# A helical minibinder at the strands and loop of a MaoC-like protein

The site considered here, on a MaoC-like domain-containing protein from the Patescibacteria group, poses a mixed chemical problem. Hydrophobic side chains lie on strands flanked by lysines, beside a loop bearing hydroxyl groups and a carboxylate. Any partner that covers this surface displaces water from polar and nonpolar groups alike.

Target sequence: MKFEDINVGYETEPVLCSFSEEDIKAFAKLSGDQSPLHLDDGFARTKGYKGRLAHGLLVASKFSYLVGMVIPGKDSLYLSQNLNFHRPILAGEKFKVKGTVVSKSESTKIVEIKMEIFDSEGRVAVEGRALVKII

Starting binder, 66 residues: MDPLERLTIEQLDEYFEAEESLAIWELRRLAAMGEDGRAEYERIVAAFQRFLARYRRVRAKLKARQ

All structures and binding outcomes described here are computed predictions, not measurements.

Initially, the binder's first helix sets L22 and W25 against target I110 and L131, while its E19 hydrogen-bonds to target S105 and the adjoining loop (E106 to T108). The second helix runs beside that loop. Each variant is compared with the baseline, the best design so far. Mutations are always in the binder, and residues numbered 79 or higher always belong to the target.

## The strand surface and the loop

Binding after L to Y at position 22 and W to Y at position 25 is predicted to be greatly reduced. The original side chains share the hydrophobic patch at I110 and L131, where added hydroxyls may be costly to bury. The variant cannot be placed reliably, so its contacts are unknown.

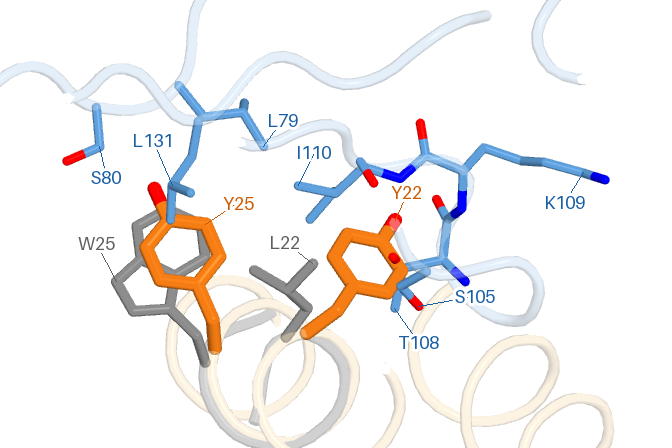
Y22 and Y25 are overlaid on the baseline pose near target L79, I110 and L131, with old side chains gray, new ones orange and target residues blue. These views use one predicted model apiece and draw its polar contacts as dashes; some don't hold up in repeat predictions, and the text doesn't count them.

With F to V at position 51 and R to D at position 54, the binder is expected to bind much less tightly. In the baseline, F51 rests against E106 and R54 forms a salt bridge with it. No dependable pose emerges, but lost packing and charge repulsion are plausible causes.

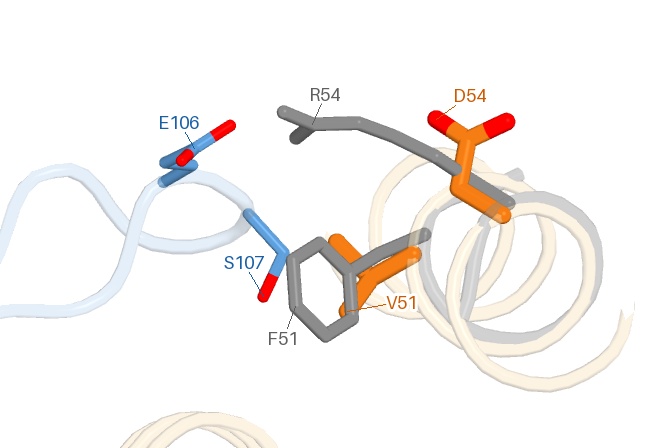
V51 and D54 are overlaid on the baseline pose beside target E106 and S107.

Combining Y to R at position 15 with E to Y at position 26 is predicted to favor binding, and this variant becomes the baseline. Position 15 trades a hydrogen bond to E106 for contact with K104. Y26 gives up a salt bridge but lies across L79, T108, I110 and K133, and binder R29 no longer sits near the like charge of K133. The ring's broader coverage may help, although neither mutation is isolated.

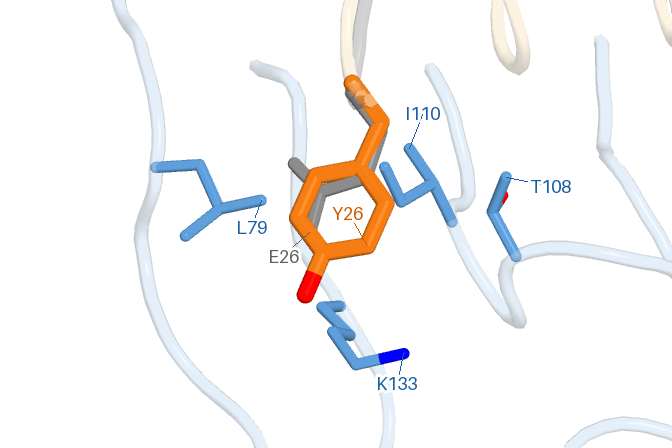
E to Y at position 26 is shown with target L79, T108, I110 and K133.

After R to Y at position 15 and I to V at position 44, modelled binding is reduced. Y15 recovers its hydrogen bond to E106, but the shorter V44 only grazes T108, against which isoleucine packs. Either change could be responsible.

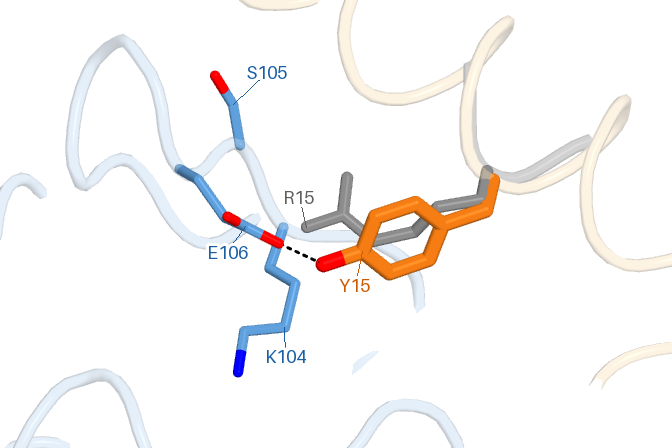
R to Y at position 15 appears beside target K104, S105 and E106.

With Y to L at position 26 and F to W at position 48, weaker binding is expected. Leucine retains T108 and I110 but loses L79 and K133, while either ring at position 48 scarcely reaches S107. Reduced coverage at position 26 is the likelier explanation.

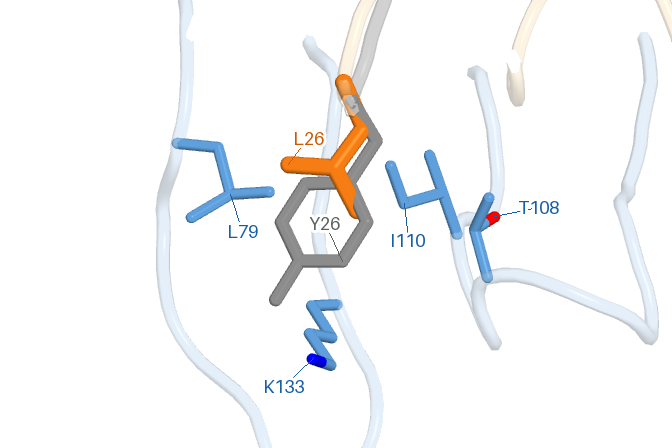
Y to L at position 26 is drawn with target L79, T108, I110 and K133.

Pairing L to F at position 22 with I to E at position 44 is computed to be strongly unfavorable. F22 gains S103 but loses L131, and E44 exchanges packing against T108 for a salt bridge with K133. Binder E19 also approaches the like-charged E106. The new ion pair apparently cannot offset these changes.

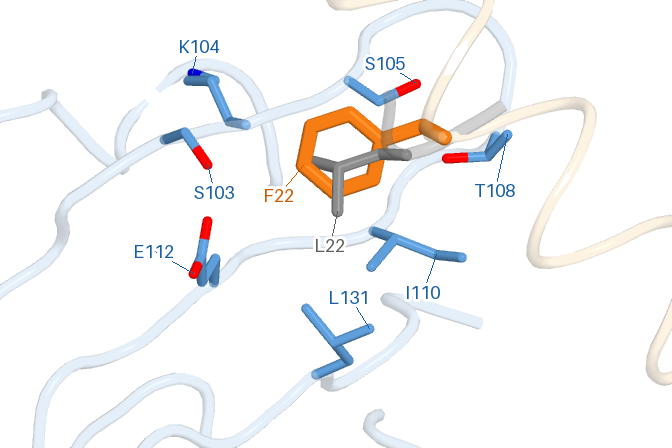
L to F at position 22 is shown among target S103, K104, S105, I110 and L131.

## Around target S105, S107 and T108

Predicted binding after A to N at position 18 and A to V at position 47 falls sharply. N18 makes fuller contact with S103, V47 meets S107 as alanine does, and binder E19 now packs against E106. These contacts do not explain the loss.

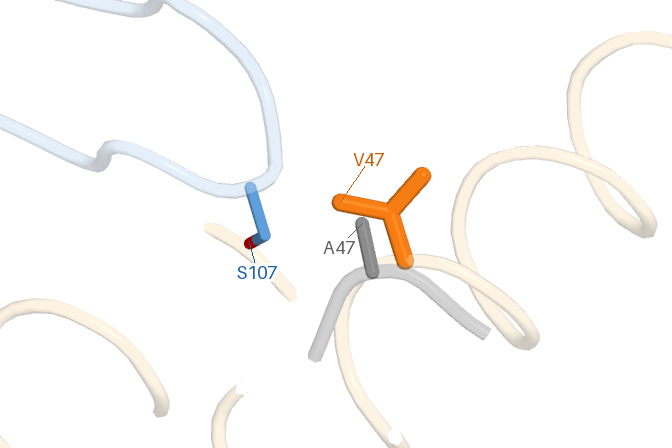
A to V at position 47 appears next to target S107.

With E to D at position 19 and Y to D at position 26, the binder is expected to bind about as tightly, and the baseline stands. D19 keeps the hydrogen bonds to the loop but loses that to S105. D26 gives up L79 and forms a salt bridge with K133, which binder R29 again approaches, while F48 settles against S107. Gains and losses may cancel.

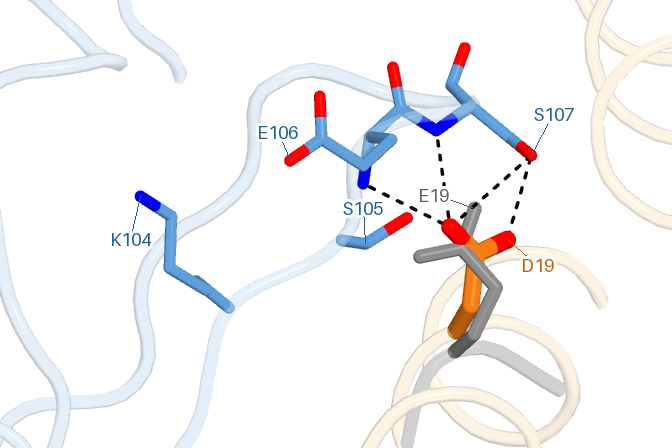
E to D at position 19 is drawn with target K104 through S107.

E to D at position 19 together with A to V at position 23 is favorable in the prediction, and both are carried forward. Here D19 preserves the hydrogen bonds to S105, S107 and the loop backbone. V23 packs against T108, which alanine hardly reaches, although binder L22 loses contact with K104. Valine plausibly fills a small gap, but the gain belongs to the pair.

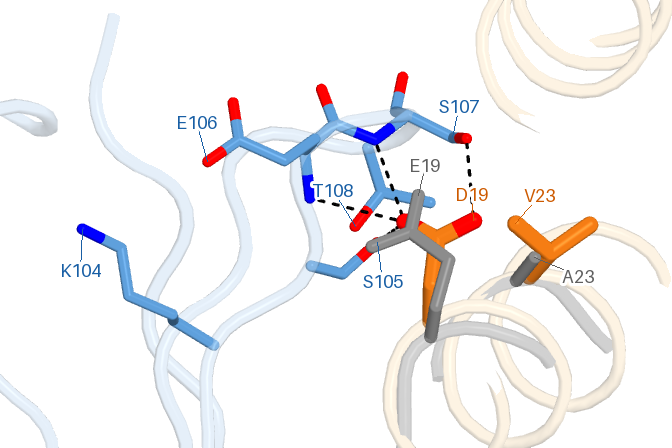
The mutations to D19 and V23 are shown along target K104 through T108.

## Target L79, I110 and K133

Binding after R to Y at position 29 and F to L at position 51 is predicted to decline. Y29 makes fuller contact with L79, but L51 no longer rests against E106, and binder R15 loses its contact with K104 and the salt bridge it makes to E106 in this baseline. The losses near the loop seem to outweigh the gain.

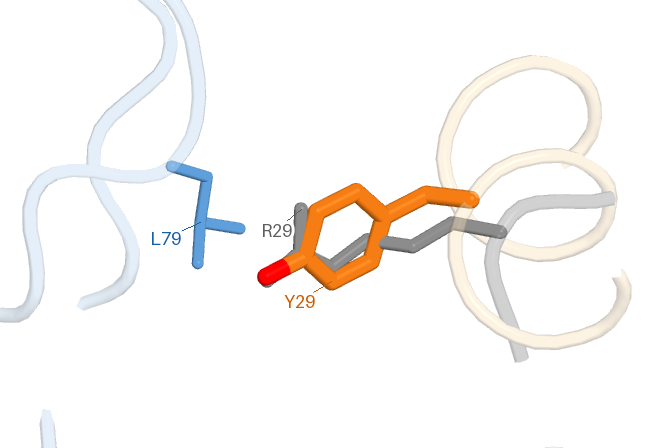
R to Y at position 29 appears beside target L79.

With L to A at position 22 and Y to E at position 26, far weaker binding is expected. Alanine loses L131 and only brushes S105 and I110. E26 forms a salt bridge with K133 but loses L79, and binder R29 again lies near K133. Because an acid at position 26 is tolerated in an earlier variant, suspicion falls mainly on the missing leucine.

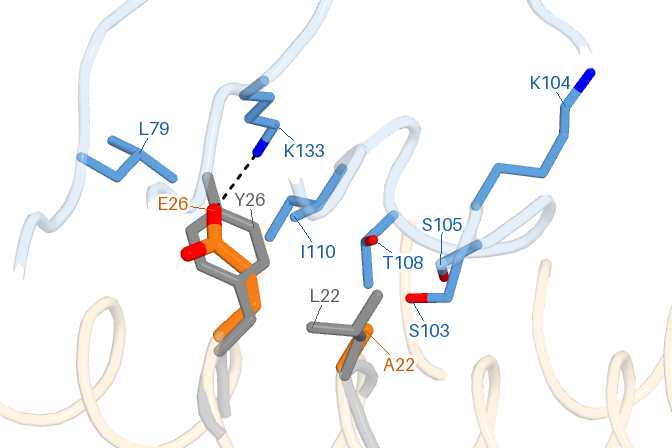
The mutations to A22 and E26 are drawn with target L79, S105, T108, I110 and K133.

Y to V at position 26 with E to D at position 40 is modelled as highly unfavorable. V26 retains only T108, D40 loses the salt bridge to K133, and binder I44 comes away from T108. Both replacements appear too short to reach K133.

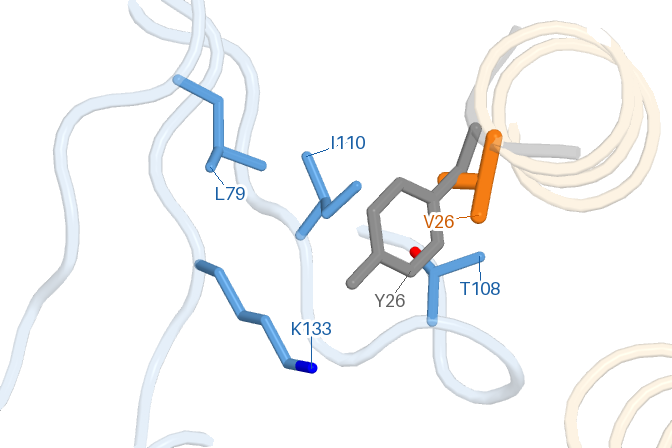
Y to V at position 26 is shown with target L79, T108, I110 and K133.

## The charged edge at target K104 and E106

After R to A at position 15 and F to Y at position 48, computed binding is essentially unchanged, and the baseline is retained. Alanine makes no lasting contact, position 48 remains marginal, and binder L22 regains K104. Arginine's attraction to E106 may be offset by repulsion from K104, leaving little to lose.

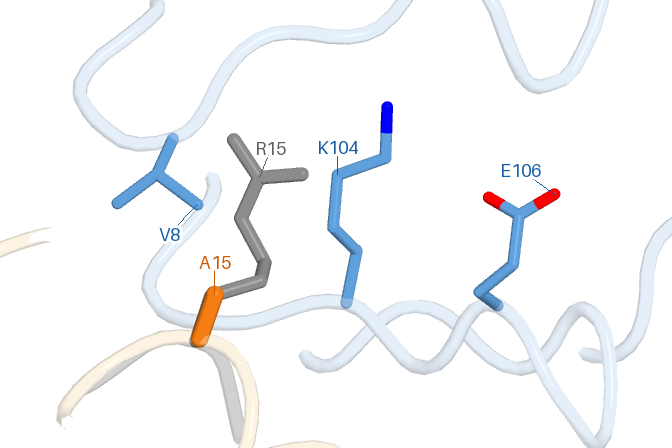
R to A at position 15 appears with target V8, K104 and E106.

With R to Q at position 15 and F to Y at position 51, the binder is expected to bind less tightly. Q15 has no stable partner. Y51 still lies against E106, but binder R54 loses its salt bridge there. Since R15 seems dispensable in the preceding variant, this indirect loss is a plausible cause.

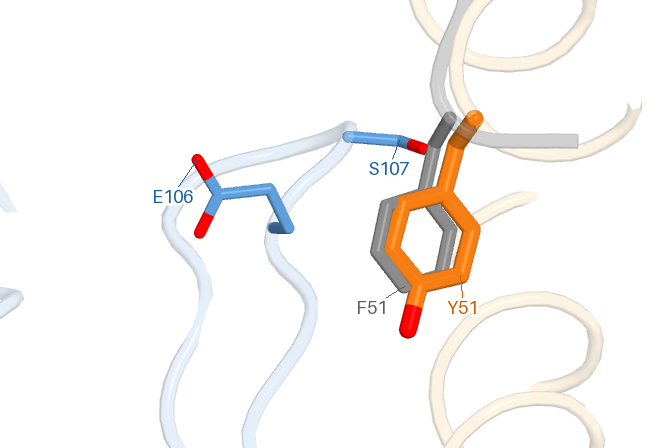
F to Y at position 51 is drawn beside target E106 and S107.

R to Y at position 15 combined with A to P at position 53 is predicted to be favorable, giving a new baseline. Y15 lies against K104 and E106 and hydrogen-bonds to the latter, without arginine's charge repulsion. Neither residue at position 53 steadily contacts the target, although proline could bend the second helix. The same tyrosine fares worse alongside V44, so it cannot simply be given the credit.

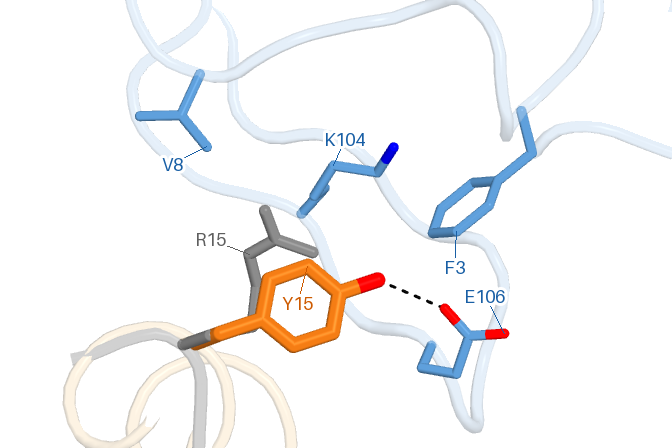
R to Y at position 15 is shown with target F3, V8, K104 and E106.

Binding after F to L at position 51 and R to E at position 54 is predicted to drop steeply. L51 contacts E106 and S107, but the salt bridge from position 54 disappears, as does the hydrogen bond from binder D19 to the E106 backbone. An acid again seems a poor substitute for arginine beside this glutamate.

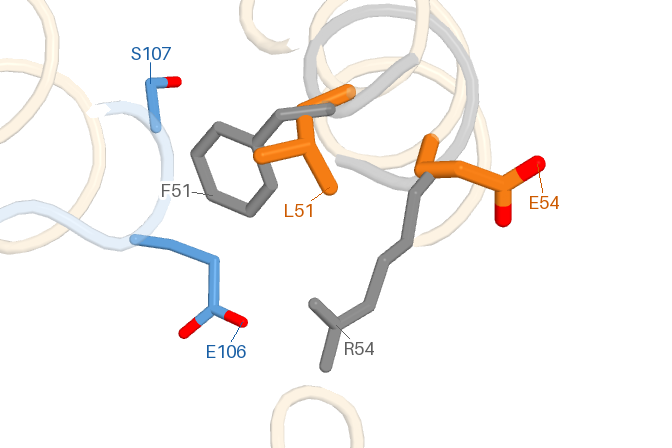
The mutations to L51 and E54 appear with target E106 and S107.

With D to P at position 19 and F to D at position 51, much weaker binding is expected. The complex cannot be modelled with confidence. Proline lacks the carboxylate that hydrogen-bonds to the loop, and D51 would replace the ring against E106 with a like charge, so both may contribute.

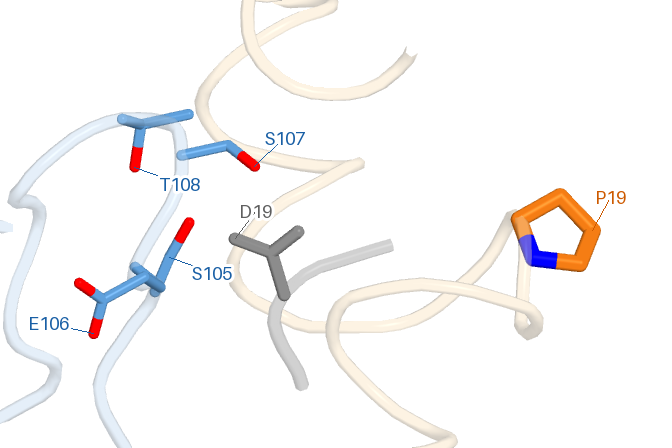
D to P at position 19 is overlaid on the baseline pose near target S105 through T108.

## The interface as a whole

The best design differs from the start by D19, V23, Y26 and P53, with Y15 restored. Its interface is modelled confidently, and its predicted binding is far better than that of the starting design.

Final sequence: MDPLERLTIEQLDEYFEADESLVIWYLRRLAAMGEDGRAEYERIVAAFQRFLPRYRRVRAKLKARQ

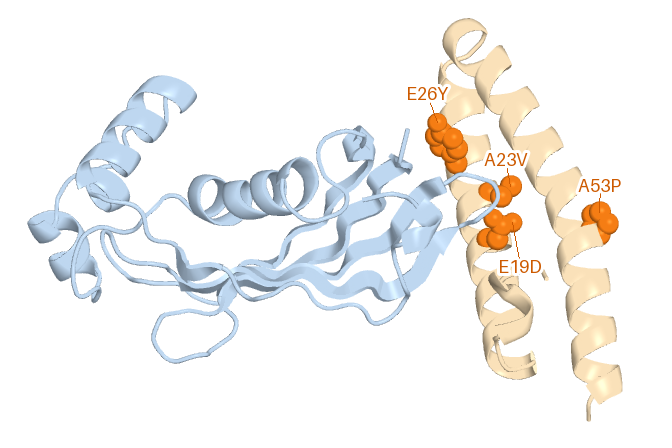
The final complex shows the target in pale blue and the binder in pale orange, with side chains that differ from the start as orange spheres.

On the strands, the predictions favor hydrophobic coverage of target L79, I110 and L131 by binder L22, W25 and Y26, with E40 long enough to pair with K133. At the loop, they favor a carboxylate at position 19 to accept hydrogen bonds, aliphatic V23 and I44 against T108, and small A47 beside S107. Target E106 is best met by the hydroxyl of Y15, the ring of F51 and the positive charge of R54.

The predictions argue against acids at position 54, smaller or aromatic replacements for L22, aliphatic residues at position 26 and proline at position 19. Because every variant carries paired mutations, these preferences for individual positions remain inferences.